# Mutating an antibody Fv against a bacterial helix-turn-helix protein

The target is a bacterial protein containing a cro/C1-type helix-turn-helix (HTH) domain. The site lies in the C-terminal half of the sequence, where helices and their connecting loops present a mixture of charged, polar and hydrophobic side chains.

Target sequence: MLHTEKKSEKVAVCFQVPADKLEDIKRIVACLGGQETDSSTEDWRDSFPERHPGIVLRGLRTRDNLTQSLLAKRTGMLQSHISEMEHGSRPIGKTIAKKFAQVFNTDYKIFL

Starting Fv: VH: DVQLQESGPSLVKPSQTLSLTCSVTGDSSSIQVLSWIRKFPGNRLEYMGYVNNYGNAGYNPSLKSRISITRDTSKNQYYLDLNSVTTEDTATYYCANDRLNYWGQGTLVTVSA VL: DIVLTQSPATLSVTPGNSVSLSCRASQSISNYLHWYQQKSHESPRLLIKYASTLESGIPSRFRGRGRGTRFRLSINSVETEDFGMYFCQQSLTPIETFGGGTKLEIK

A model of the two together, with the target as the first chain:
Amino acid sequence: MLHTEKKSEKVAVCFQVPADKLEDIKRIVACLGGQETDSSTEDWRDSFPERHPGIVLRGLRTRDNLTQSLLAKRTGMLQSHISEMEHGSRPIGKTIAKKFAQVFNTDYKIFL
Amino acid sequence: DVQLQESGPSLVKPSQTLSLTCSVTGDSSSIQVLSWIRKFPGNRLEYMGYVNNYGNAGYNPSLKSRISITRDTSKNQYYLDLNSVTTEDTATYYCANDRLNYWGQGTLVTVSA
Amino acid sequence: DIVLTQSPATLSVTPGNSVSLSCRASQSISNYLHWYQQKSHESPRLLIKYASTLESGIPSRFRGRGRGTRFRLSINSVETEDFGMYFCQQSLTPIETFGGGTKLEIK
Repeated sequence: MLHTEKKSEKVAVCFQVPADKLEDIKRIVACLGGQETDSSTEDWRDSFPERHPGIVLRGLRTRDNLTQSLLAKRTGMLQSHISEMEHGSRPIGKTIAKKFAQVFNTDYKIFL
Repeated sequence: DVQLQESGPSLVKPSQTLSLTCSVTGDSSSIQVLSWIRKFPGNRLEYMGYVNNYGNAGYNPSLKSRISITRDTSKNQYYLDLNSVTTEDTATYYCANDRLNYWGQGTLVTVSA
Repeated sequence: DIVLTQSPATLSVTPGNSVSLSCRASQSISNYLHWYQQKSHESPRLLIKYASTLESGIPSRFRGRGRGTRFRLSINSVETEDFGMYFCQQSLTPIETFGGGTKLEIK
């Protein structure tokens, strides 16, 4: 779903997904703070400085029943850094995003 | 499934280094963190530390700088080195996976003069 | 350090009766508490993960509950194979800790 409003507002995006994954994808989008909207003229997701990949991180960690501690062990990070990333006070760089992608078996770009 | 097995000496003299190996067979790719745990006489368990797939390790502060946990990626083996042992280090030593649901059978190490 | 205190230290029971074991954490650990059984000459066996989730292959007579600082493991209708040591373990911190254990023995 795509939304064309200004800065700091939600945008709507549309994409094709496998039908058997639809409920999982809706769950992930809800974890990211997304809302399902009707199909009228919708905003598309834009890159803004307020973007919050920490919500994605927390959602996937919770999905896989990982504590911040276990994720820290698997990635070699400090648990405090993972907490900060989830709250949005620490950025997730490309190298760190690739480690998370390996843990969660996902595309690293979802953390950028 | 994955299988873990500890090996090493059963007797070590005080002040020496205790060196143990954990060998991993079966689905070894499922091991992302390898942990070492020991059980003292009297049934007290102590988590000693871990190593991950990148070689990063974390250690129990009670073991200070005496402990080293490493891995050999080519052999699917993990190693525990505990320096300057005393009789207080006599215990059964276990390796386990990251969720602690797969354990080796344990190896008893006695530290005695 | 997160200290886990288990009580009682020893629990004597006649097979067929039910028991409850306690584990108390020195600070809140949410549901990051797990229960293990260890019989003589065996490795620890995971019974309950995340306070209340039964590990695959564990009989349903085992039940865990609790959150925060107070946790219990219940065994309904104890069988002769259930005697041994029981430990709680926390996974909130990277250096995990175990309780001191409860010995379940035949009365």

Heavy-chain residues carry the prefix H:, light-chain residues L:, and target residues none. Numbering is sequential along each chain and follows no antibody scheme. Nothing here is measured in a lab: every structure is predicted, and every effect is judged from the modelled interface. Each mutant is made from, and compared with, the best design so far, called the parent.

## H:p.Tyr50Val

H:Tyr50, in CDR-H2, packs against Lys73 on a target helix. Replacing it with valine is computed to be strongly unfavorable, and no reliable pose emerges. A short, branched side chain probably cannot replace the broad ring lying against the lysine. The parent stays.

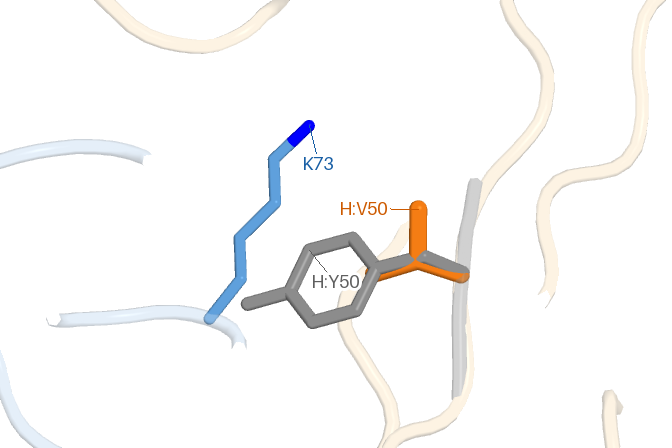
H:p.Tyr50Val is overlaid on the parent's pose near Lys73, with the old side chain gray, the new one orange and target residues blue. Dashes in these pictures mark polar contacts in a single prediction; only those that persist from model to model count as bonds in the text.

## L:p.Pro94Thr

In CDR-L3, L:Pro94 rests against Ser69 and Lys73 and makes a backbone hydrogen bond with Lys73. Threonine here is expected to help, and this mutant becomes the parent.

The same contacts persist, while H:Asn52 gains packing against Arg74. Removing proline's backbone constraint may let the loop settle better, though the contacts alone do not establish the cause.

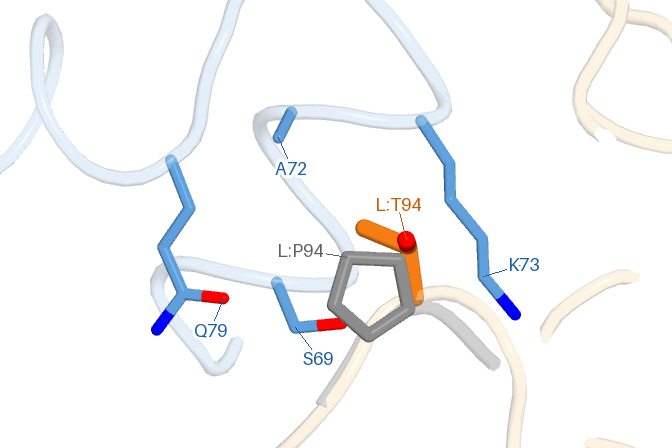
L:p.Pro94Thr is shown with Ser69, Ala72, Lys73 and Gln79.

## L:p.Thr94Ile

The newly installed L:Thr94, touching Ser69 and Lys73, now changes to isoleucine. The computed effect is neutral, so threonine stays.

Isoleucine keeps those contacts and reaches Ala72, while H:Asn52 loses its packing on Arg74. Both side chains branch at the beta carbon, which suggests that shape matters more here than the hydroxyl.

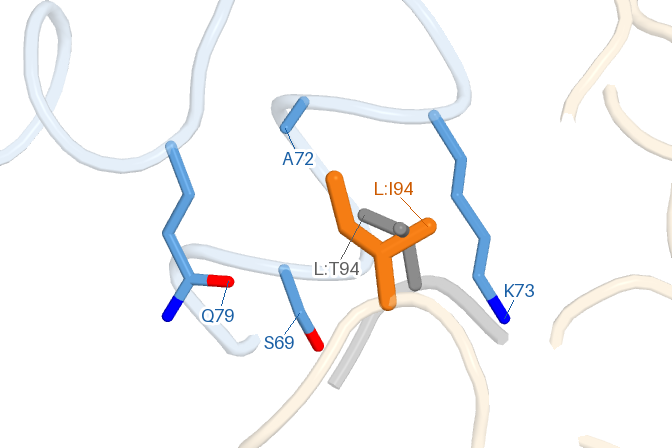
L:p.Thr94Ile appears beside Ser69, Ala72, Lys73 and Gln79.

## H:p.Asp98Ser

H:Asp98, in CDR-H3, forms a salt bridge with Arg74 and packs against Leu70. A serine is expected to hurt badly and is not kept. The complex cannot be placed with confidence, plausibly because the shorter, neutral side chain leaves Arg74 without its countercharge.

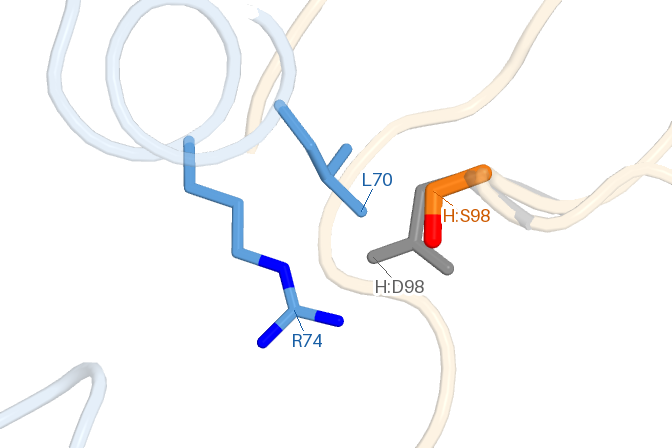
H:p.Asp98Ser is superimposed on the parent's pose beside Leu70 and Arg74.

## H:p.Tyr50Arg

Arginine takes the place of the H:Tyr50 ring that lies against Lys73. This mutation is computed to be highly unfavorable, with no trustworthy pose, and is dropped. Arginine has ample length, but it lacks the ring and would probably bring positive charge close to the lysine's own.

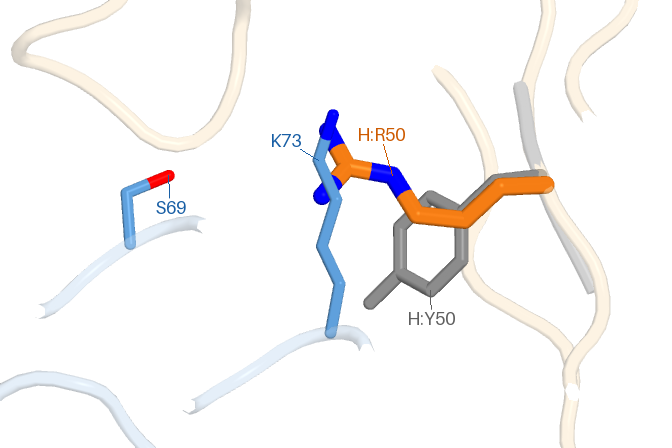
H:p.Tyr50Arg is laid onto the parent's pose near Ser69 and Lys73.

## H:p.Tyr54Phe

H:Tyr54, in CDR-H2, hydrogen-bonds to Gln102, and phenylalanine removes only its hydroxyl. The change is computed to be favorable and is carried forward.

In place of the hydrogen bond, the ring packs against Thr75, Gln102 and Lys99. Polar residues also have carbon-rich surfaces, and a ring without a hydroxyl to accommodate may sit more snugly against them.

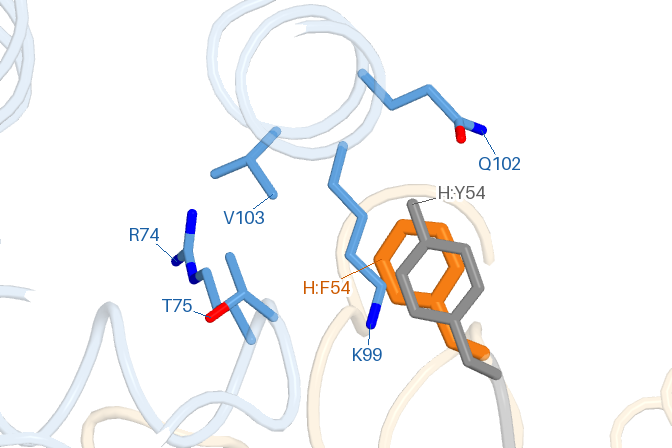
H:p.Tyr54Phe is shown among Arg74, Thr75, Lys99, Gln102 and Val103.

## H:p.Asp98Tyr

H:Asp98, the partner of Arg74 and neighbor of Leu70, becomes tyrosine. The mutation is expected to hurt severely, and aspartate remains. No dependable pose is found. An aromatic ring can stack on arginine, but here it apparently cannot substitute for the salt bridge, and its bulk may add crowding.

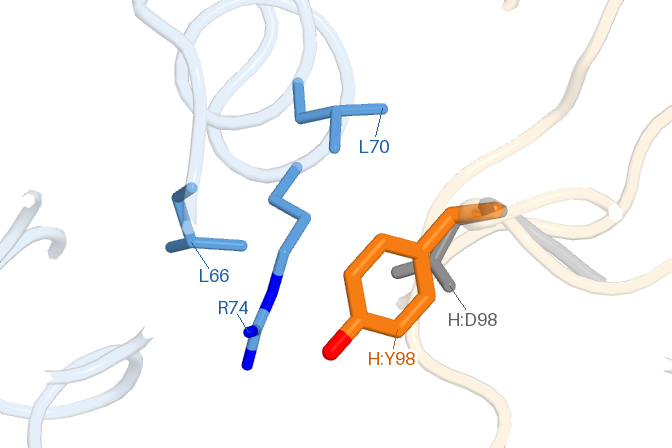
H:p.Asp98Tyr is drawn with Leu66, Leu70 and Arg74.

## H:p.Asp98Asn

Asparagine swaps the carboxylate of H:Asp98, which pairs with Arg74, for an amide. The result is computed to be strongly unfavorable, again without a credible pose, and the parent stands.

This is an informative comparison, because asparagine nearly matches aspartate in size and shape. Together with serine and tyrosine, it points to the negative charge as the feature that matters.

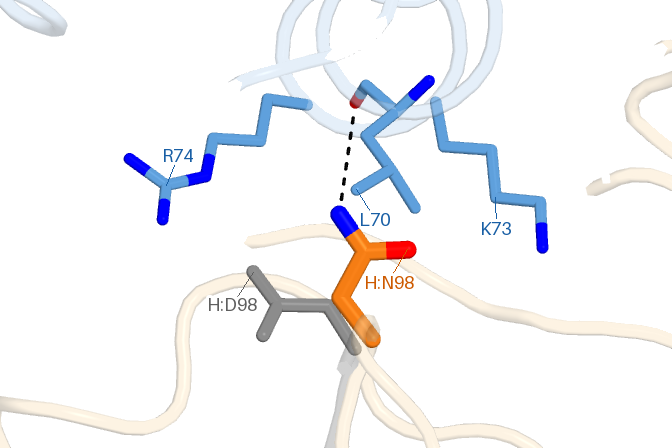
H:p.Asp98Asn is drawn with Leu70, Lys73 and Arg74.

## H:p.Phe54Ile

H:Phe54 packs against Thr75, Lys99 and Gln102. Exchanging it for isoleucine is expected to hurt greatly, so phenylalanine stays.

Isoleucine holds no steady contact with the target, and the pose shifts. H:Asn52 loses its packing and backbone hydrogen bond with Arg74, and H:Arg99 leaves Leu70. Hydrophobicity alone seems insufficient without the ring's reach and flat face.

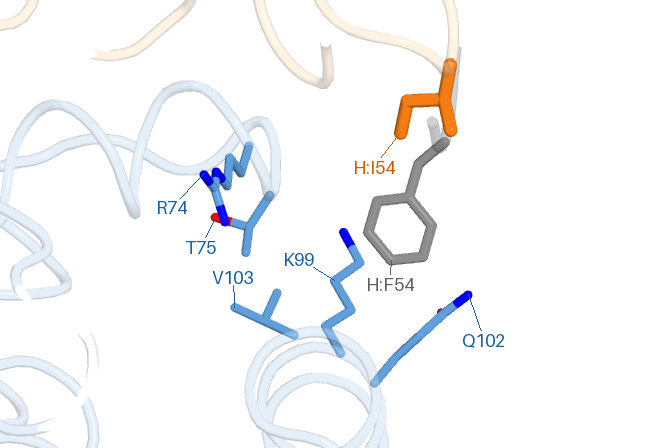
H:p.Phe54Ile is shown with Arg74, Thr75, Lys99, Gln102 and Val103.

## H:p.Phe54Pro

Proline now replaces the H:Phe54 ring that spans Thr75, Lys99 and Gln102. This mutant is computed to be very unfavorable and is set aside.

Proline makes no lasting target contact, and H:Asn52 stops packing on Arg74. Like isoleucine, it probably falls short of the patch, and it may also constrain the loop.

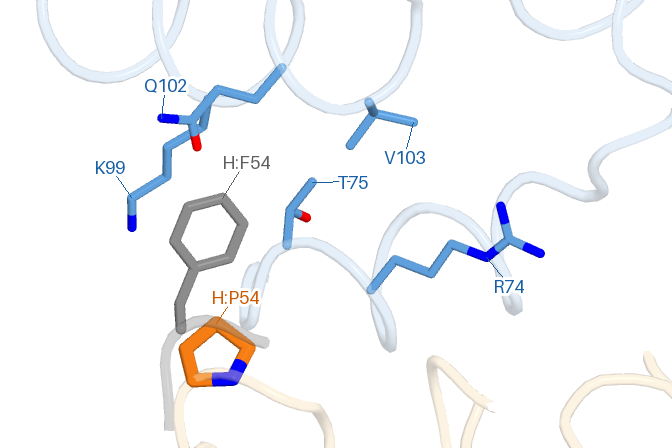
H:p.Phe54Pro is shown with Arg74, Thr75, Lys99, Gln102 and Val103.

## L:p.Leu92Met

L:Leu92, in CDR-L3, meets Gln79 through a backbone hydrogen bond. Methionine is expected neither to help nor to hurt, and leucine is retained. The new residue only grazes Ser69 and Gln79, suggesting that this position contributes little to the interface.

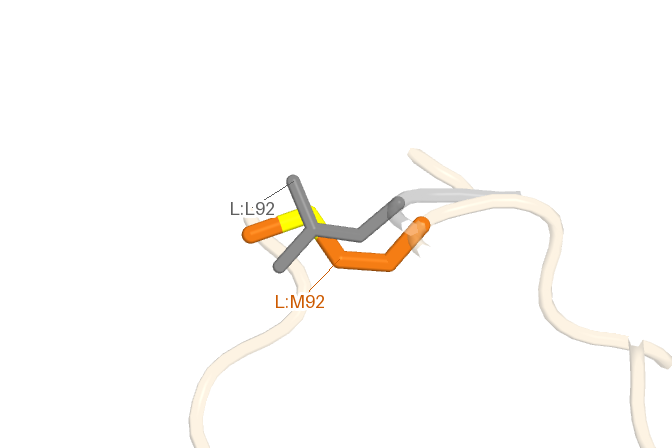
L:p.Leu92Met is shown with no target residue close enough to draw.

## H:p.Tyr50Lys

H:Tyr50, which packs on Lys73, becomes a lysine itself. The computed effect is heavily unfavorable, the pose is undetermined, and tyrosine stays. Charge repulsion may contribute, but neutral valine also fares badly, so loss of the ring is the simplest explanation covering valine, arginine and lysine.

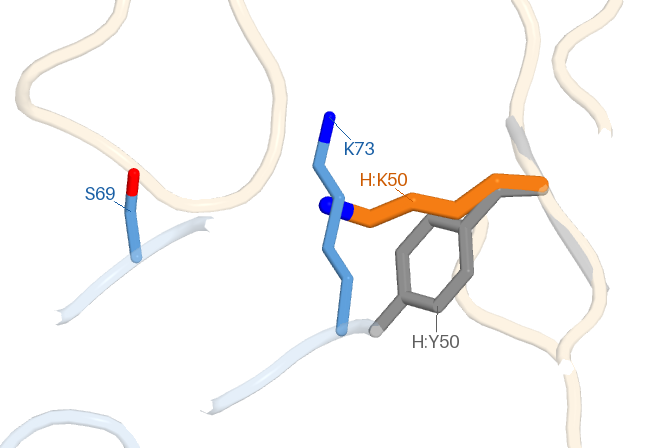
H:p.Tyr50Lys is placed on the parent's pose beside Ser69 and Lys73.

## H:p.Val33Leu

H:Val33, in CDR-H1, touches both Lys73 and Arg74. Lengthening it to leucine is expected to hurt, and the parent is kept.

Leucine retains only the Lys73 contact. Elsewhere, H:Arg99 loses Leu70, and L:Leu92 loses its hydrogen bond with Gln79. The larger side chain may nudge the partners out of their close fit.

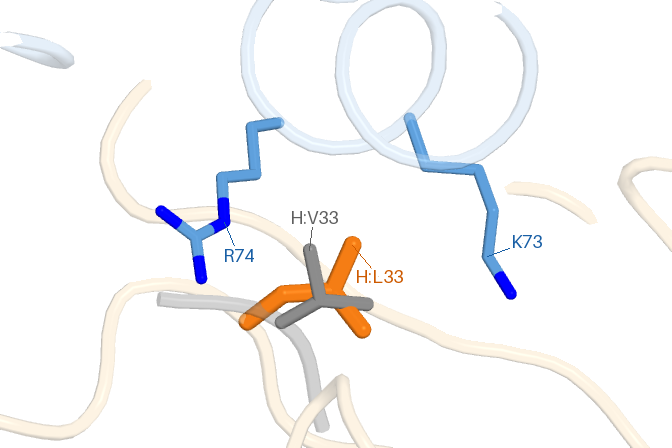
H:p.Val33Leu appears next to Lys73 and Arg74.

## L:p.Tyr50Asp

The light chain's L:Tyr50, in CDR-L2, packs against Thr67 in a target loop. With aspartate there, the computed outcome is essentially unchanged, and the mutation is not adopted.

Aspartate has no persistent contact with the target, so the tyrosine's packing appears dispensable. A visible contact need not be an important one.

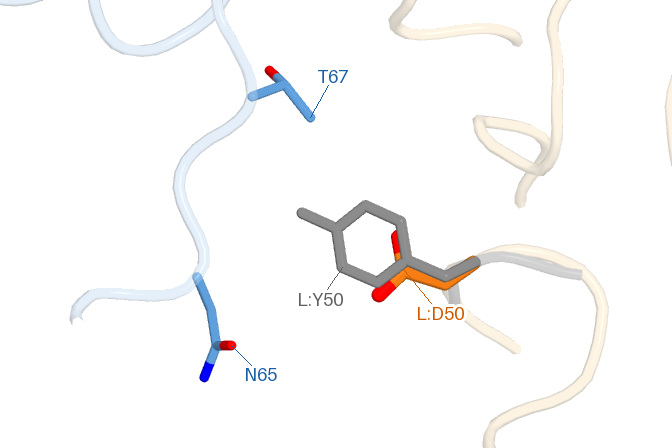
L:p.Tyr50Asp is shown near Asn65 and Thr67.

## L:p.Thr94Tyr

L:Thr94 packs on Ser69 and Lys73, with a backbone hydrogen bond to the latter. Introducing tyrosine is computed to be unfavorable, so threonine remains.

The residue now makes backbone hydrogen bonds with Ser69 and Gln79, but loses its packing and its link to Lys73. H:Arg99 also loses Leu70. A space that accepts threonine and isoleucine is probably too tight for this ring.

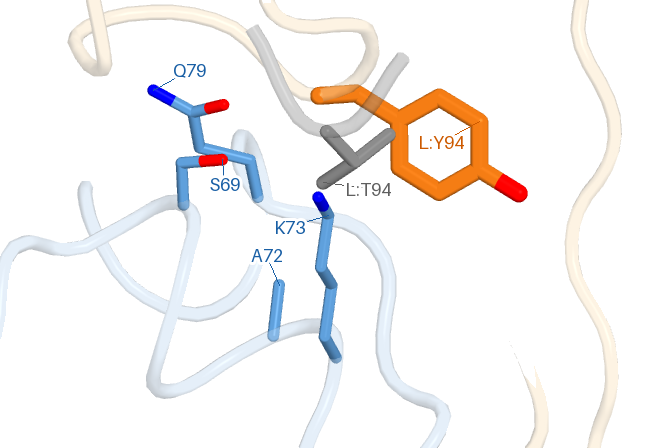
L:p.Thr94Tyr is drawn with Ser69, Ala72, Lys73 and Gln79.

## L:p.Leu92Phe

Phenylalanine replaces L:Leu92, whose target contact is the backbone hydrogen bond with Gln79. No appreciable effect is computed, and the parent is unchanged. The bond survives and the ring adds no packing, consistent with a side chain that lies clear of the target.

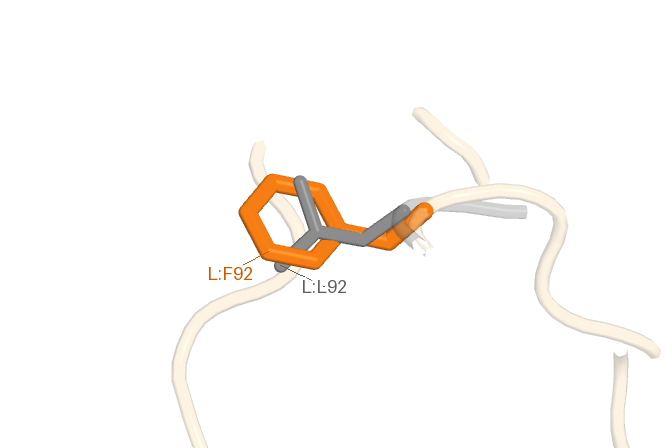
L:p.Leu92Phe is shown without target residues, since none is near enough to draw.

## H:p.Arg99Phe

H:Arg99, in CDR-H3, hydrogen-bonds to the backbone of Asp64 and Asn65, packs on Leu70 and sits near the like-charged Arg74. Phenylalanine is expected to help, and this mutant becomes the parent.

The hydrogen bonds disappear, but the ring packs against Leu66 and Leu70, and H:Gln32 gains a hydrogen bond to the backbone of Val103. Covering the leucines and relieving repulsion from Arg74 could both contribute; this mutation cannot separate them.

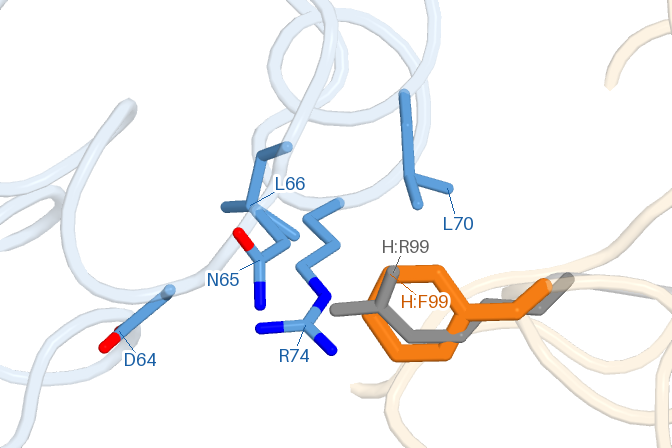
H:p.Arg99Phe is shown with Asp64, Asn65, Leu66, Leu70 and Arg74.

## The resulting design

The best design combines L:p.Pro94Thr, H:p.Tyr54Phe and H:p.Arg99Phe. It is computed to be far more favorable than the starting Fv, with a confidently predicted interface, although whether it really binds is unknown.

Final Fv: VH: DVQLQESGPSLVKPSQTLSLTCSVTGDSSSIQVLSWIRKFPGNRLEYMGYVNNFGNAGYNPSLKSRISITRDTSKNQYYLDLNSVTTEDTATYYCANDFLNYWGQGTLVTVSA VL: DIVLTQSPATLSVTPGNSVSLSCRASQSISNYLHWYQQKSHESPRLLIKYASTLESGIPSRFRGRGRGTRFRLSINSVETEDFGMYFCQQSLTTIETFGGGTKLEIK

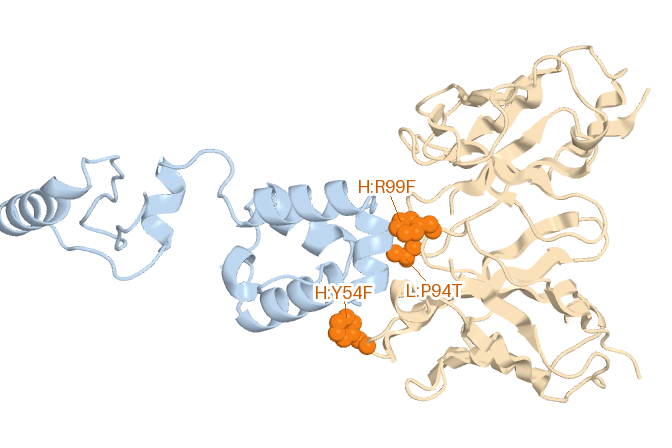
The final complex shows the target in pale blue, the Fv in pale orange and the side chains that differ from the start as orange spheres.

## What this target wants

The modelled interface centers on Lys73 and Arg74. The predictions favor a negative charge at H:98 to pair with Arg74, a tyrosine ring at H:50 against Lys73, and compact valine at H:33 touching both. H:Tyr47 and L:Glu96 also engage Lys73, by a hydrogen bond and a salt bridge respectively, but their importance is untested.

Around that center, the predictions favor phenylalanine at H:54, against Thr75, Lys99 and Gln102, and at H:99, against Leu66 and Leu70. Threonine or isoleucine suits L:94, while L:50 and L:92 tolerate the substitutions tried.

They argue against neutralizing H:98, giving up the ring at H:50 or H:54, adding bulk at H:33 or putting a large ring at L:94. Positive charge beside Lys73 or Arg74 also appears best avoided.